Engineer: A tryptophan on a strand of the ribosomal silencing factor RsfS lies in this site, along with acidic loop residues and aromatic helical ones. The binder is a nanobody, and both chains are numbered sequentially, with no antibody scheme.

Target: MTYRGDPSDTRELALAAAAIAYEKKAEDVVLLDMRGLVDYTDFLVICTGRTPRQTKAISEEIRHRLKKDMGVTPRRVEGEKEGDWILIDALDIVVHVFTPEARDFYRLDRLWREAPLEQFAPSPA

Starting nanobody: QVQLVESGGALVQPGGSLRLSCAASGFTSRILAVRWYRQAPGKEREWVAGMMVDGGSTSYEDSVKGRFTISRDDARNTVYLQMNSLKPEDTAVYYCNVVDFGMYWGQGTQVTVSS

The predicted pose of the binder on its target:
Amino acid sequence: MTYRGDPSDTRELALAAAAIAYEKKAEDVVLLDMRGLVDYTDFLVICTGRTPRQTKAISEEIRHRLKKDMGVTPRRVEGEKEGDWILIDALDIVVHVFTPEARDFYRLDRLWREAPLEQFAPSPA
Amino acid sequence: QVQLVESGGALVQPGGSLRLSCAASGFTSRILAVRWYRQAPGKEREWVAGMMVDGGSTSYEDSVKGRFTISRDDARNTVYLQMNSLKPEDTAVYYCNVVDFGMYWGQGTQVTVSS
Repeated sequence: MTYRGDPSDTRELALAAAAIAYEKKAEDVVLLDMRGLVDYTDFLVICTGRTPRQTKAISEEIRHRLKKDMGVTPRRVEGEKEGDWILIDALDIVVHVFTPEARDFYRLDRLWREAPLEQFAPSPA
Repeated sequence: QVQLVESGGALVQPGGSLRLSCAASGFTSRILAVRWYRQAPGKEREWVAGMMVDGGSTSYEDSVKGRFTISRDDARNTVYLQMNSLKPEDTAVYYCNVVDFGMYWGQGTQVTVSS
């Protein structure tokens, strides 16, 4: 699935990042709608790469495609050297790419129980 | 302005102890996780210990289990790494890592374990 939405629509931006992660074989891709709950971002996108090498590859693809396809350059990317937890801060959305062990330990989706959670599932072609 | 200031690094003998501190300030949102990493000369930075702030769960890299303890003073927003039974292979620059909705690193503090 390729998302073609308006990057100024923050849900559409989050779906684009999720789709890119999915196409790069990320597992368990979810979106958390943070609007009205916090003031620093509108959506979290959380996904899993099996190894630090894969998390780096997913992160690189998301950064590349957001810039190329949506005109969005993340403000900050942290944790790429380590690869166990990569954070991509694109202001209106924040993407978290975890290895499975880090995902299971930190469980960010539990911290925000009020946030509507959506499992990413691409539409059939 | 987010600031992380590490301290407590020193030269110690094998078998010795050190306590590293990381004073965190300038955070405007809830801190989610605190972690310690280290980087030995010529090696990549590696994870050492982590703490989930909500609930206080901790996790450690296998080679430091039972010797290192991560802790946090909630009132002072300070993270600690108590290091006991230090070995020459623990020699590294130790980095504090703090995550809220961003991820931040300190500048590091040098620990040297040498006879």

How do they meet?

Analyst: Every structure and binding change here is a computed prediction, not a measurement. Binder Ala33, Arg35, Val99 and Met103 surround that tryptophan, target Trp85. Binder Arg35 and Arg45 form salt bridges to target Asp84 and Glu82, respectively, while CDR2 covers target Phe105 and Tyr106.

Engineer: Are Ser57Arg, Val99Glu and Met103Asp likely to reinforce the interaction?

Analyst: No, they likely undermine it severely. In the starting design, CDR2 Ser57 meets target Phe105, and CDR3 Val99 and Met103 cover target Trp85, with the methionine also reaching Glu78 and Leu87. The variant cannot be placed reliably, but two acids would plausibly suit that greasy, already acidic surface poorly.

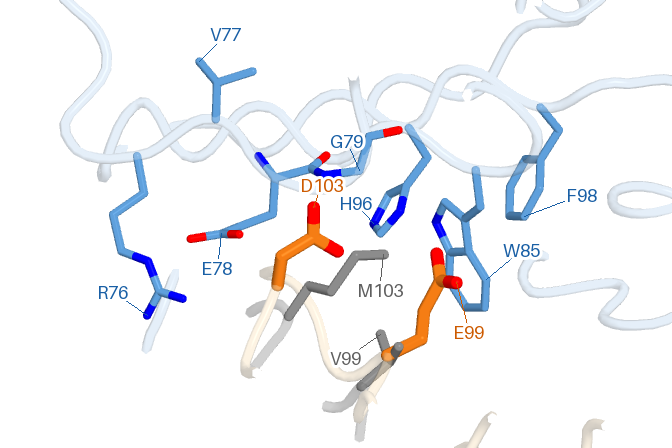
Met103Asp and Val99Glu are overlaid on the earlier pose near target Glu78 and Trp85, with old side chains gray, new ones orange and target residues blue. These views use one predicted model apiece and draw its polar contacts as dashes; the description keeps to bonds found in a majority of the models.

Engineer: Would you label Thr58Met with Phe101Tyr a gain, a loss or neutral?

Analyst: A predicted loss. CDR2 Thr58 only grazes target Phe105, whereas CDR3 Phe101 nestles among target Met34, Val38, Tyr40, Leu44 and Trp112. A hydroxyl may be unwelcome in that nonpolar patch, though the new contacts are uncertain.

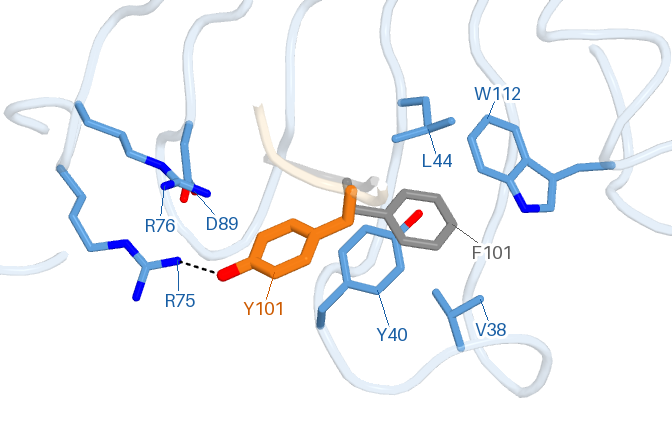
Phe101Tyr is shown with target Val38, Tyr40, Leu44 and Trp112.

Engineer: Say we put in Arg30Tyr, Arg35His and Phe101Tyr. Gain, loss or no real change?

Analyst: A large computed loss. CDR1 Arg30 is peripheral, but Arg35 pairs with target Asp84 and lies against Trp85 and Tyr106. Histidine is shorter and mostly uncharged, so it probably gives up the salt bridge. There is no dependable structure to confirm that, and either tyrosine could contribute.

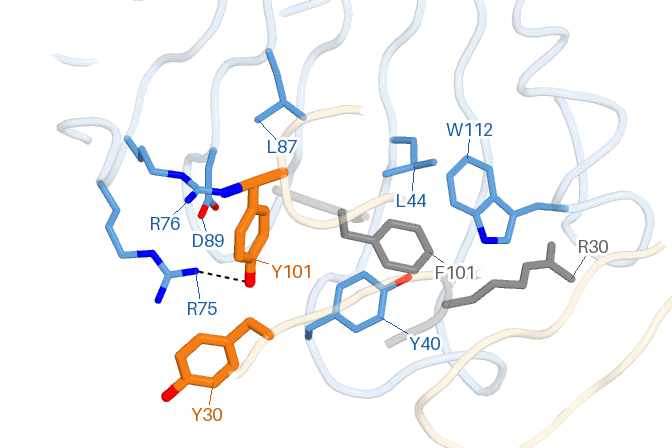
Phe101Tyr and Arg30Tyr appear with target Tyr40, Leu44 and Trp112.

Engineer: Should Met51Lys, Ser59Arg and Phe101Ala strengthen the interaction?

Analyst: Yes, it is likely strengthened, and this becomes the best design so far. In CDR2, Lys51 stays marginal and Arg59 rests on target Phe105, as the serine does. Ala101 keeps only target Tyr40 from the phenylalanine's patch, and binder Ser29 now meets Tyr40 too. Arginine can lie flat on an aromatic ring, which may help, but the credit cannot be divided. Filling the nonpolar patch appears dispensable.

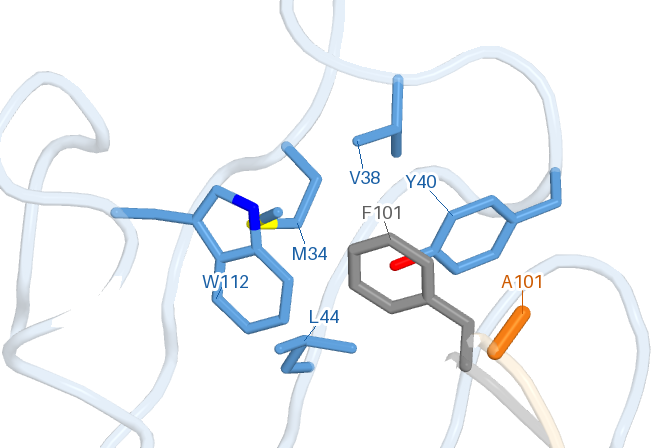
Phe101Ala is shown with target Met34, Val38, Tyr40, Leu44 and Trp112.

Engineer: With those three carried forward, how would you label Thr58Asn plus Gly102Lys?

Analyst: A large predicted loss. Binder Thr58 skims target Phe105, and CDR3 Gly102 skims Leu87. Such light contacts explain little, and the variant's placement is unresolved. Glycine may permit a loop shape that lysine cannot adopt.

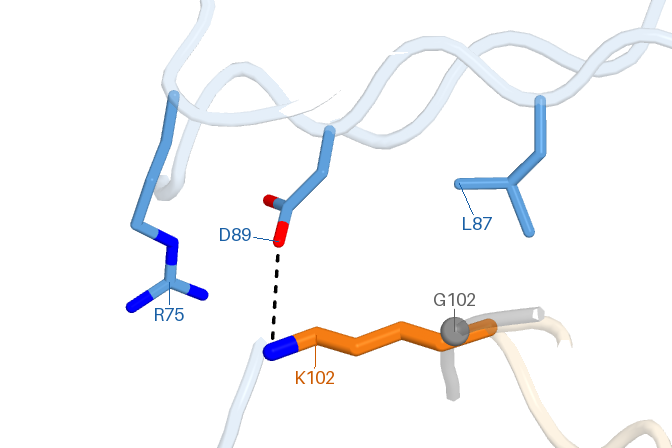
Gly102Lys appears with target Arg75, Leu87 and Asp89.

Engineer: Suppose we introduce Thr58Leu, Arg59Phe and Gly102Val. Which way does binding go?

Analyst: Sharply down, in the prediction. Binder Arg59 on target Phe105 gives way to an uncharged ring, and the flexible glycine near target Leu87 becomes a branched residue. Either could hurt, as could Leu58, but their new positions are unclear.

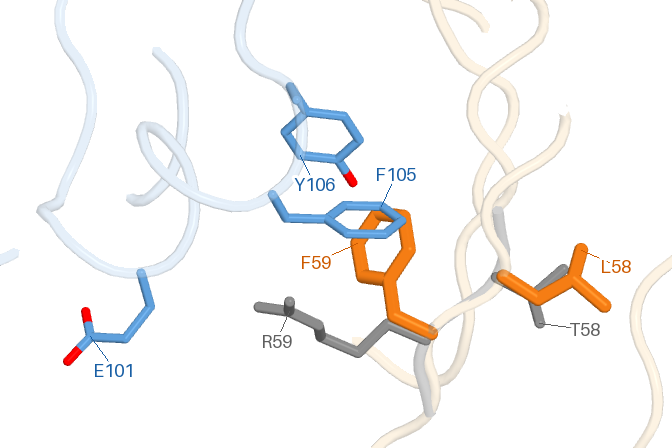
Arg59Phe and Thr58Leu are overlaid on the earlier pose beside target Glu101, Phe105 and Tyr106.

Engineer: Is the interaction likely to be reinforced by Leu32Glu and Tyr104Pro?

Analyst: No, likely badly undermined. CDR1 Leu32 leans on target Leu111, and CDR3 Tyr104 hydrogen-bonds to target Arg76. No trustworthy arrangement emerges for the variant, but glutamate would bring charge to a hydrophobic contact, while proline removes the phenol and constrains the backbone.

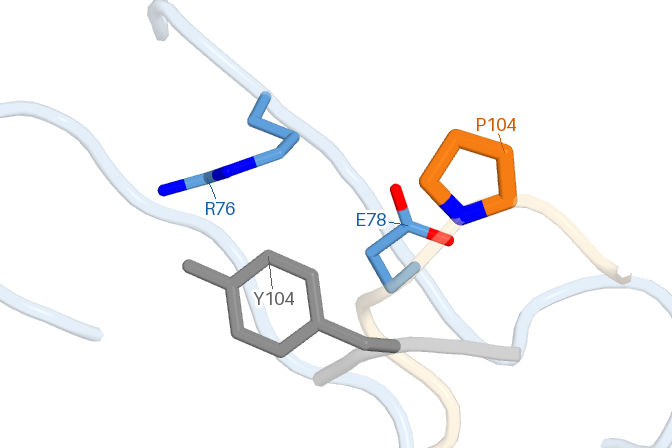
Tyr104Pro is overlaid on the earlier pose near target Arg76 and Glu78.

Engineer: Gain, loss or neutral for Ser57Val with Thr58Asp?

Analyst: A modelled loss. Binder Val57 only brushes target Phe105, where the serine sits snugly, and Asp58 makes no lasting contact. Binder Leu32 picks up target Leu108, apparently without compensating. A looser hold on Phe105 is a plausible cause.

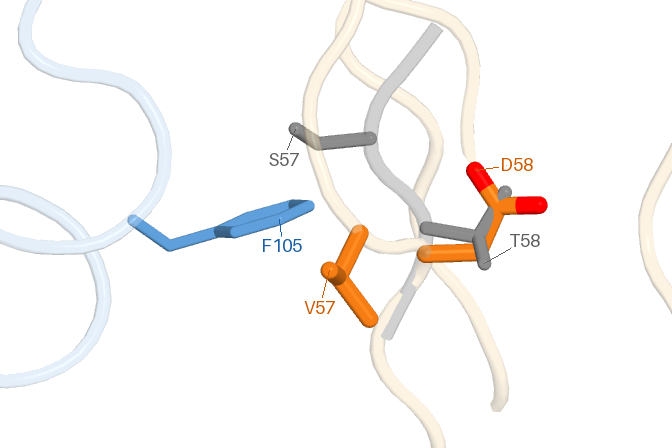
Ser57Val and Thr58Asp are shown with target Phe105.

Engineer: Say the binder carries Leu32Phe, Ser57Ala and Gly102Thr. What happens?

Analyst: A large loss is expected. The old residues lie against target Leu111, against Phe105 and near Leu87, respectively. Crowding by phenylalanine, a missing serine hydroxyl or a stiffer CDR3 could each matter, and the structure is too uncertain to choose among them.

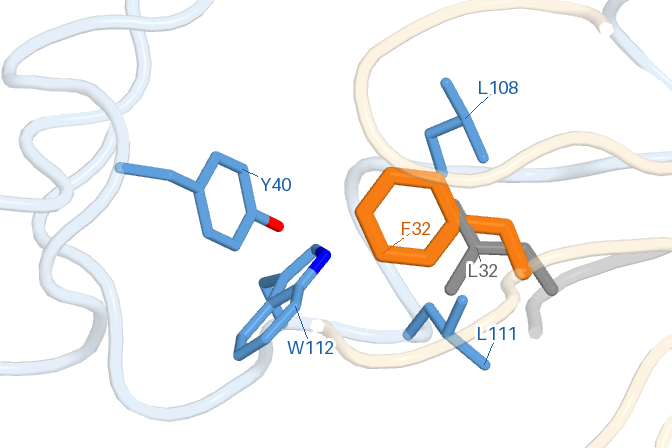
Leu32Phe appears with target Tyr40, Leu108, Leu111 and Trp112.

Engineer: Would Leu32Ser, Asp54Leu and Thr58Asp reinforce binding?

Analyst: No, they likely weaken it greatly. Binder Leu32 and CDR2 Asp54 both contact target Leu111. Serine offers less nonpolar surface, and a leucine at 54 apparently fails to rescue the combination, whose geometry is unsettled. Thr58Asp also recurs from an earlier losing variant.

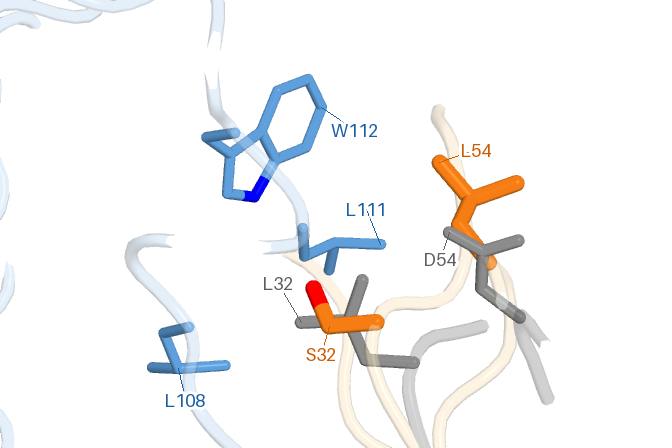
Leu32Ser and Asp54Leu are shown with target Leu108, Leu111 and Trp112.

Engineer: How would you classify Arg30Gly with Arg59Ser?

Analyst: As a large predicted loss. Binder Arg30 lightly meets target Leu111 and Trp112, while Arg59 covers Phe105. Their replacements cannot be located with confidence. Removing two positive charges may hurt against an acidic site, and glycine may loosen CDR1.

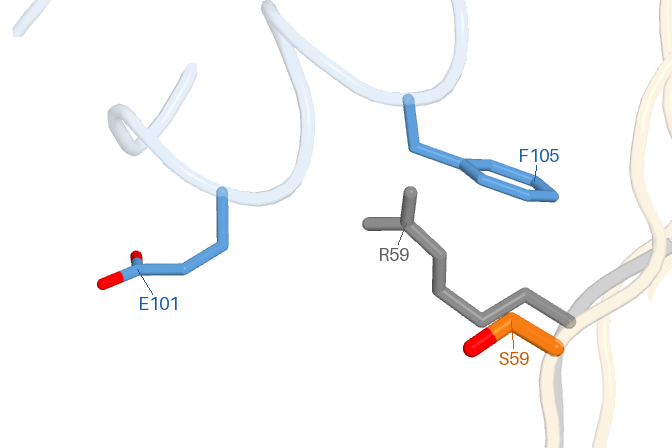
Arg59Ser appears with target Glu101 and Phe105.

Engineer: Imagine Gly50Leu and Met52Tyr in CDR2. Gain, loss or no real change?

Analyst: A steep computed loss. Binder Met52 lies across target Phe105 and Tyr106, with Gly50 just touching both. No clear binding mode remains. A flexible methionine and a tiny glycine may fit against those rings in a way that bulkier residues cannot.

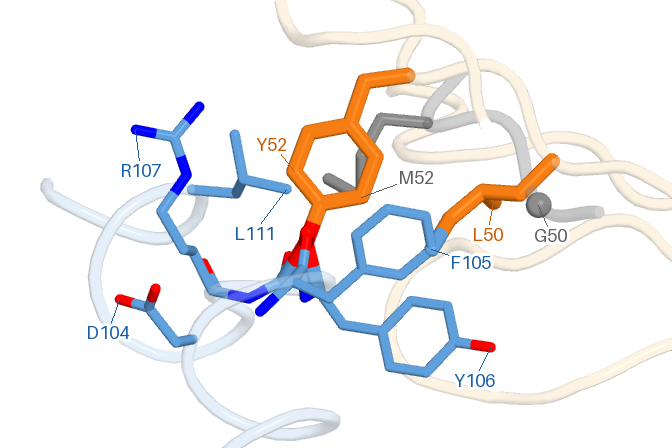
Met52Tyr and Gly50Leu are shown with target Phe105, Tyr106 and Leu111.

Engineer: Are Arg59Ser, Ala101Phe and Met103Gly likely to tighten the interaction?

Analyst: No, they likely loosen it considerably. Two of the mutations restore starting residues, facing target Phe105 and Tyr40. The third strips away the side chain spanning target Glu78, Trp85 and Leu87. That lost cover is a reasonable suspect, though it is not isolated and the new contacts are unknown.

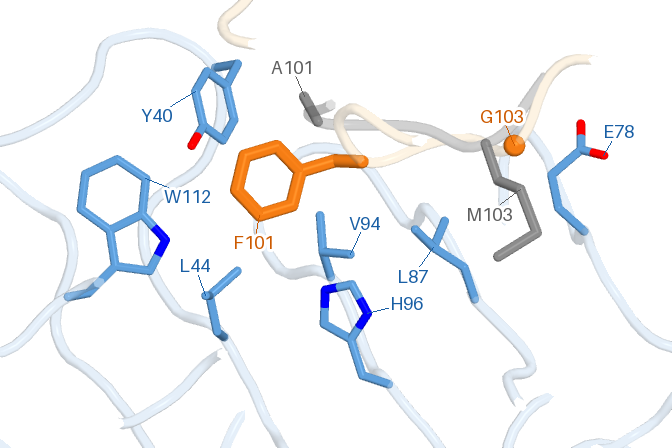
Ala101Phe and Met103Gly appear with target Tyr40, Glu78, Leu87 and Trp112.

Engineer: What label fits Arg30Ile, Arg35Trp and Arg59Leu?

Analyst: Loss, and a large one by prediction. Three binder arginines go, including the one on target Phe105 and the partner of target Asp84. The modelled complex is unreliable, but tryptophan cannot form that salt bridge and might crowd target Trp85 and Tyr106.

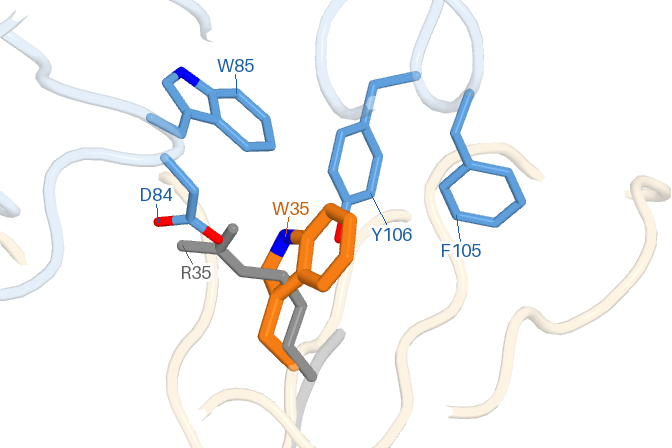
Arg35Trp is overlaid on the earlier pose beside target Asp84, Trp85 and Tyr106.

Engineer: Say we engineer in Ser29Thr and Thr58Val. How does binding fare?

Analyst: A predicted gain, making this the best design so far. CDR1 Thr29 keeps the contact with target Tyr40, and Val58 still just grazes target Phe105. Both mutations add a little nonpolar character, but their contact partners are unchanged and do not explain the gain.

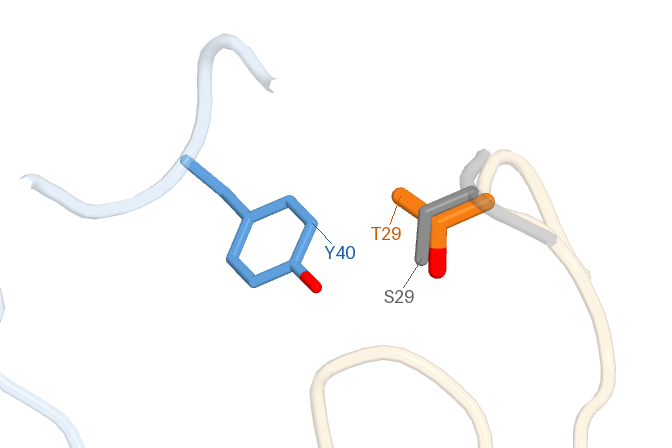
Ser29Thr is shown with target Tyr40.

Engineer: Building on that, would Leu32Val and Arg35Leu reinforce the interaction?

Analyst: No, they likely undermine it heavily. Valine shortens the side chain that reaches target Leu111, and leucine removes the charge paired with target Asp84. With the variant's position in doubt, it is only an inference that hydrophobic contact with target Trp85 and Tyr106 cannot replace the salt bridge.

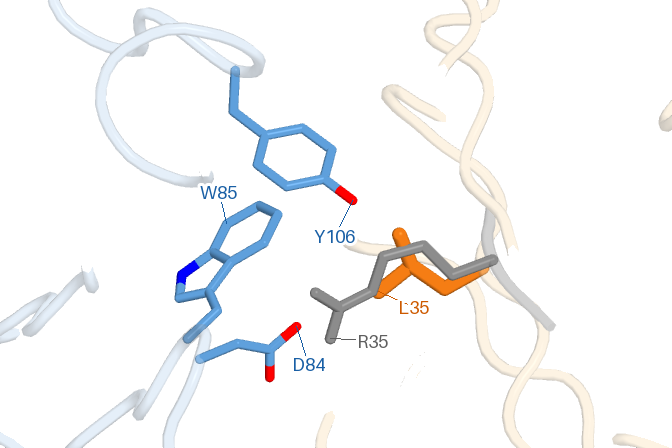
Arg35Leu is overlaid on the earlier pose near target Asp84, Trp85 and Tyr106.

Engineer: Is Ser57Arg with Met103Asp a gain, a loss or neutral?

Analyst: A large expected loss. Binder Ser57 adjoins target Phe105, while Met103 covers target Glu78, Trp85 and Leu87 and makes a backbone hydrogen bond to Arg76. Aspartate could repel Glu78, and arginine may be too large at 57, though neither can be placed securely. The pair fares badly even without Val99Glu.

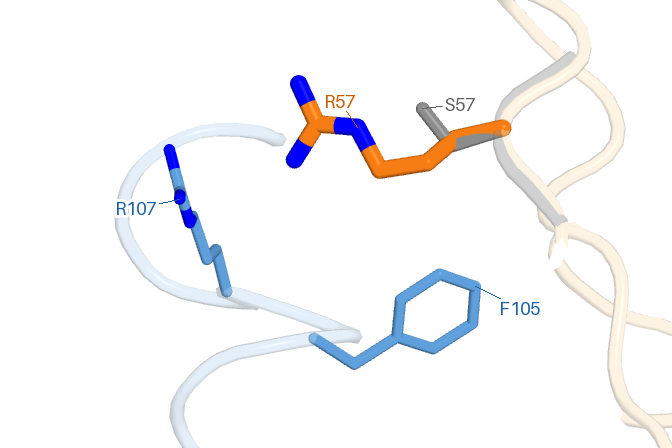
Ser57Arg is overlaid on the earlier pose beside target Phe105 and Arg107.

Engineer: Suppose we make Val58Met, Ala101Phe and Met103His. Gain, loss or no real change?

Analyst: A major modelled loss. Larger side chains replace those near target Phe105 and Tyr40, and a polar ring replaces the methionine on target Trp85 and Leu87. Histidine may follow that surface less well, but the resulting contacts are undetermined.

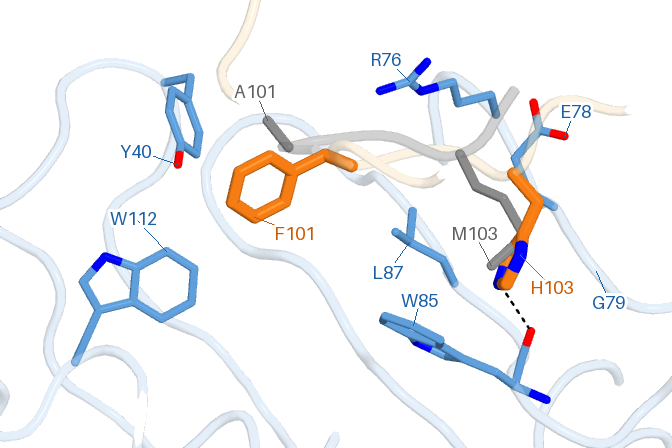
Met103His and Ala101Phe appear with target Tyr40, Glu78, Trp85 and Leu87.

Engineer: Is binding likely to be strengthened by Gly50Trp, Lys51Gly and Met103His?

Analyst: No, likely much weakened. Binder Gly50 and Lys51 sit at the fringe of target Phe105, where tryptophan adds considerable bulk, and the methionine over target Trp85 is lost again. Without a credible structure, crowding and lost hydrophobic contact both remain possible.

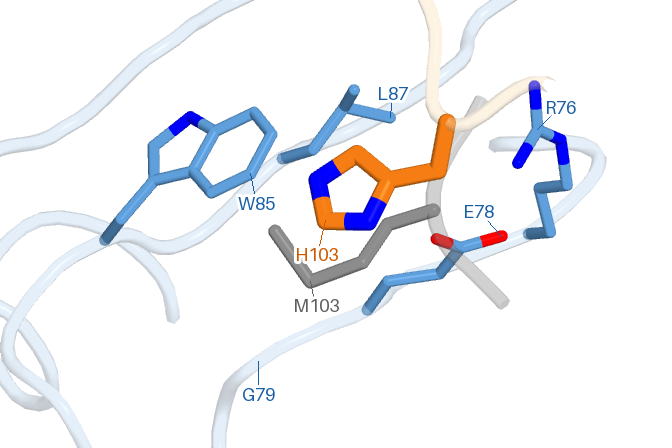
Met103His is shown with target Arg76, Glu78, Trp85 and Leu87.

Engineer: Which design comes out best overall?

Analyst: The one carrying Ser29Thr, Met51Lys, Thr58Val, Ser59Arg and Phe101Ala. Its predicted binding is far better than the start's, with moderate confidence in the interface.

Final nanobody: QVQLVESGGALVQPGGSLRLSCAASGFTTRILAVRWYRQAPGKEREWVAGKMVDGGSVRYEDSVKGRFTISRDDARNTVYLQMNSLKPEDTAVYYCNVVDAGMYWGQGTQVTVSS

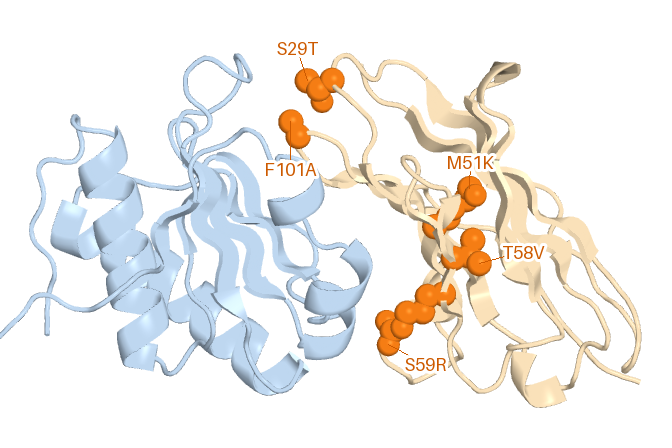
The whole final complex shows the target in pale blue and the binder in pale orange, with side chains that differ from the start as orange spheres.

Engineer: So what does this target want from a binder?

Analyst: The predictions favor nonpolar cover for target Trp85, supplied by binder Ala33, Val99 and a flexible Met103. Beside it, they favor charged and polar partners: binder Arg35 and Tyr37 for target Asp84, Arg45 for target Glu82, and Tyr104 for target Arg76.

On the helical side, the preferred design keeps Leu32 on target Leu111, Met52 across target Phe105 and Tyr106, and a small Ser57 by Phe105, with Arg59 reaching target Glu101 and Phe105. Small Thr29 and Ala101 suffice at target Tyr40.

They disfavor variants that replace binder Arg35, Leu32 or Met103, bring acids near target Glu78, or add side chains at binder Gly50 or Gly102. Because every variant combines mutations, these are recurring patterns, and no single mutation's effect is established.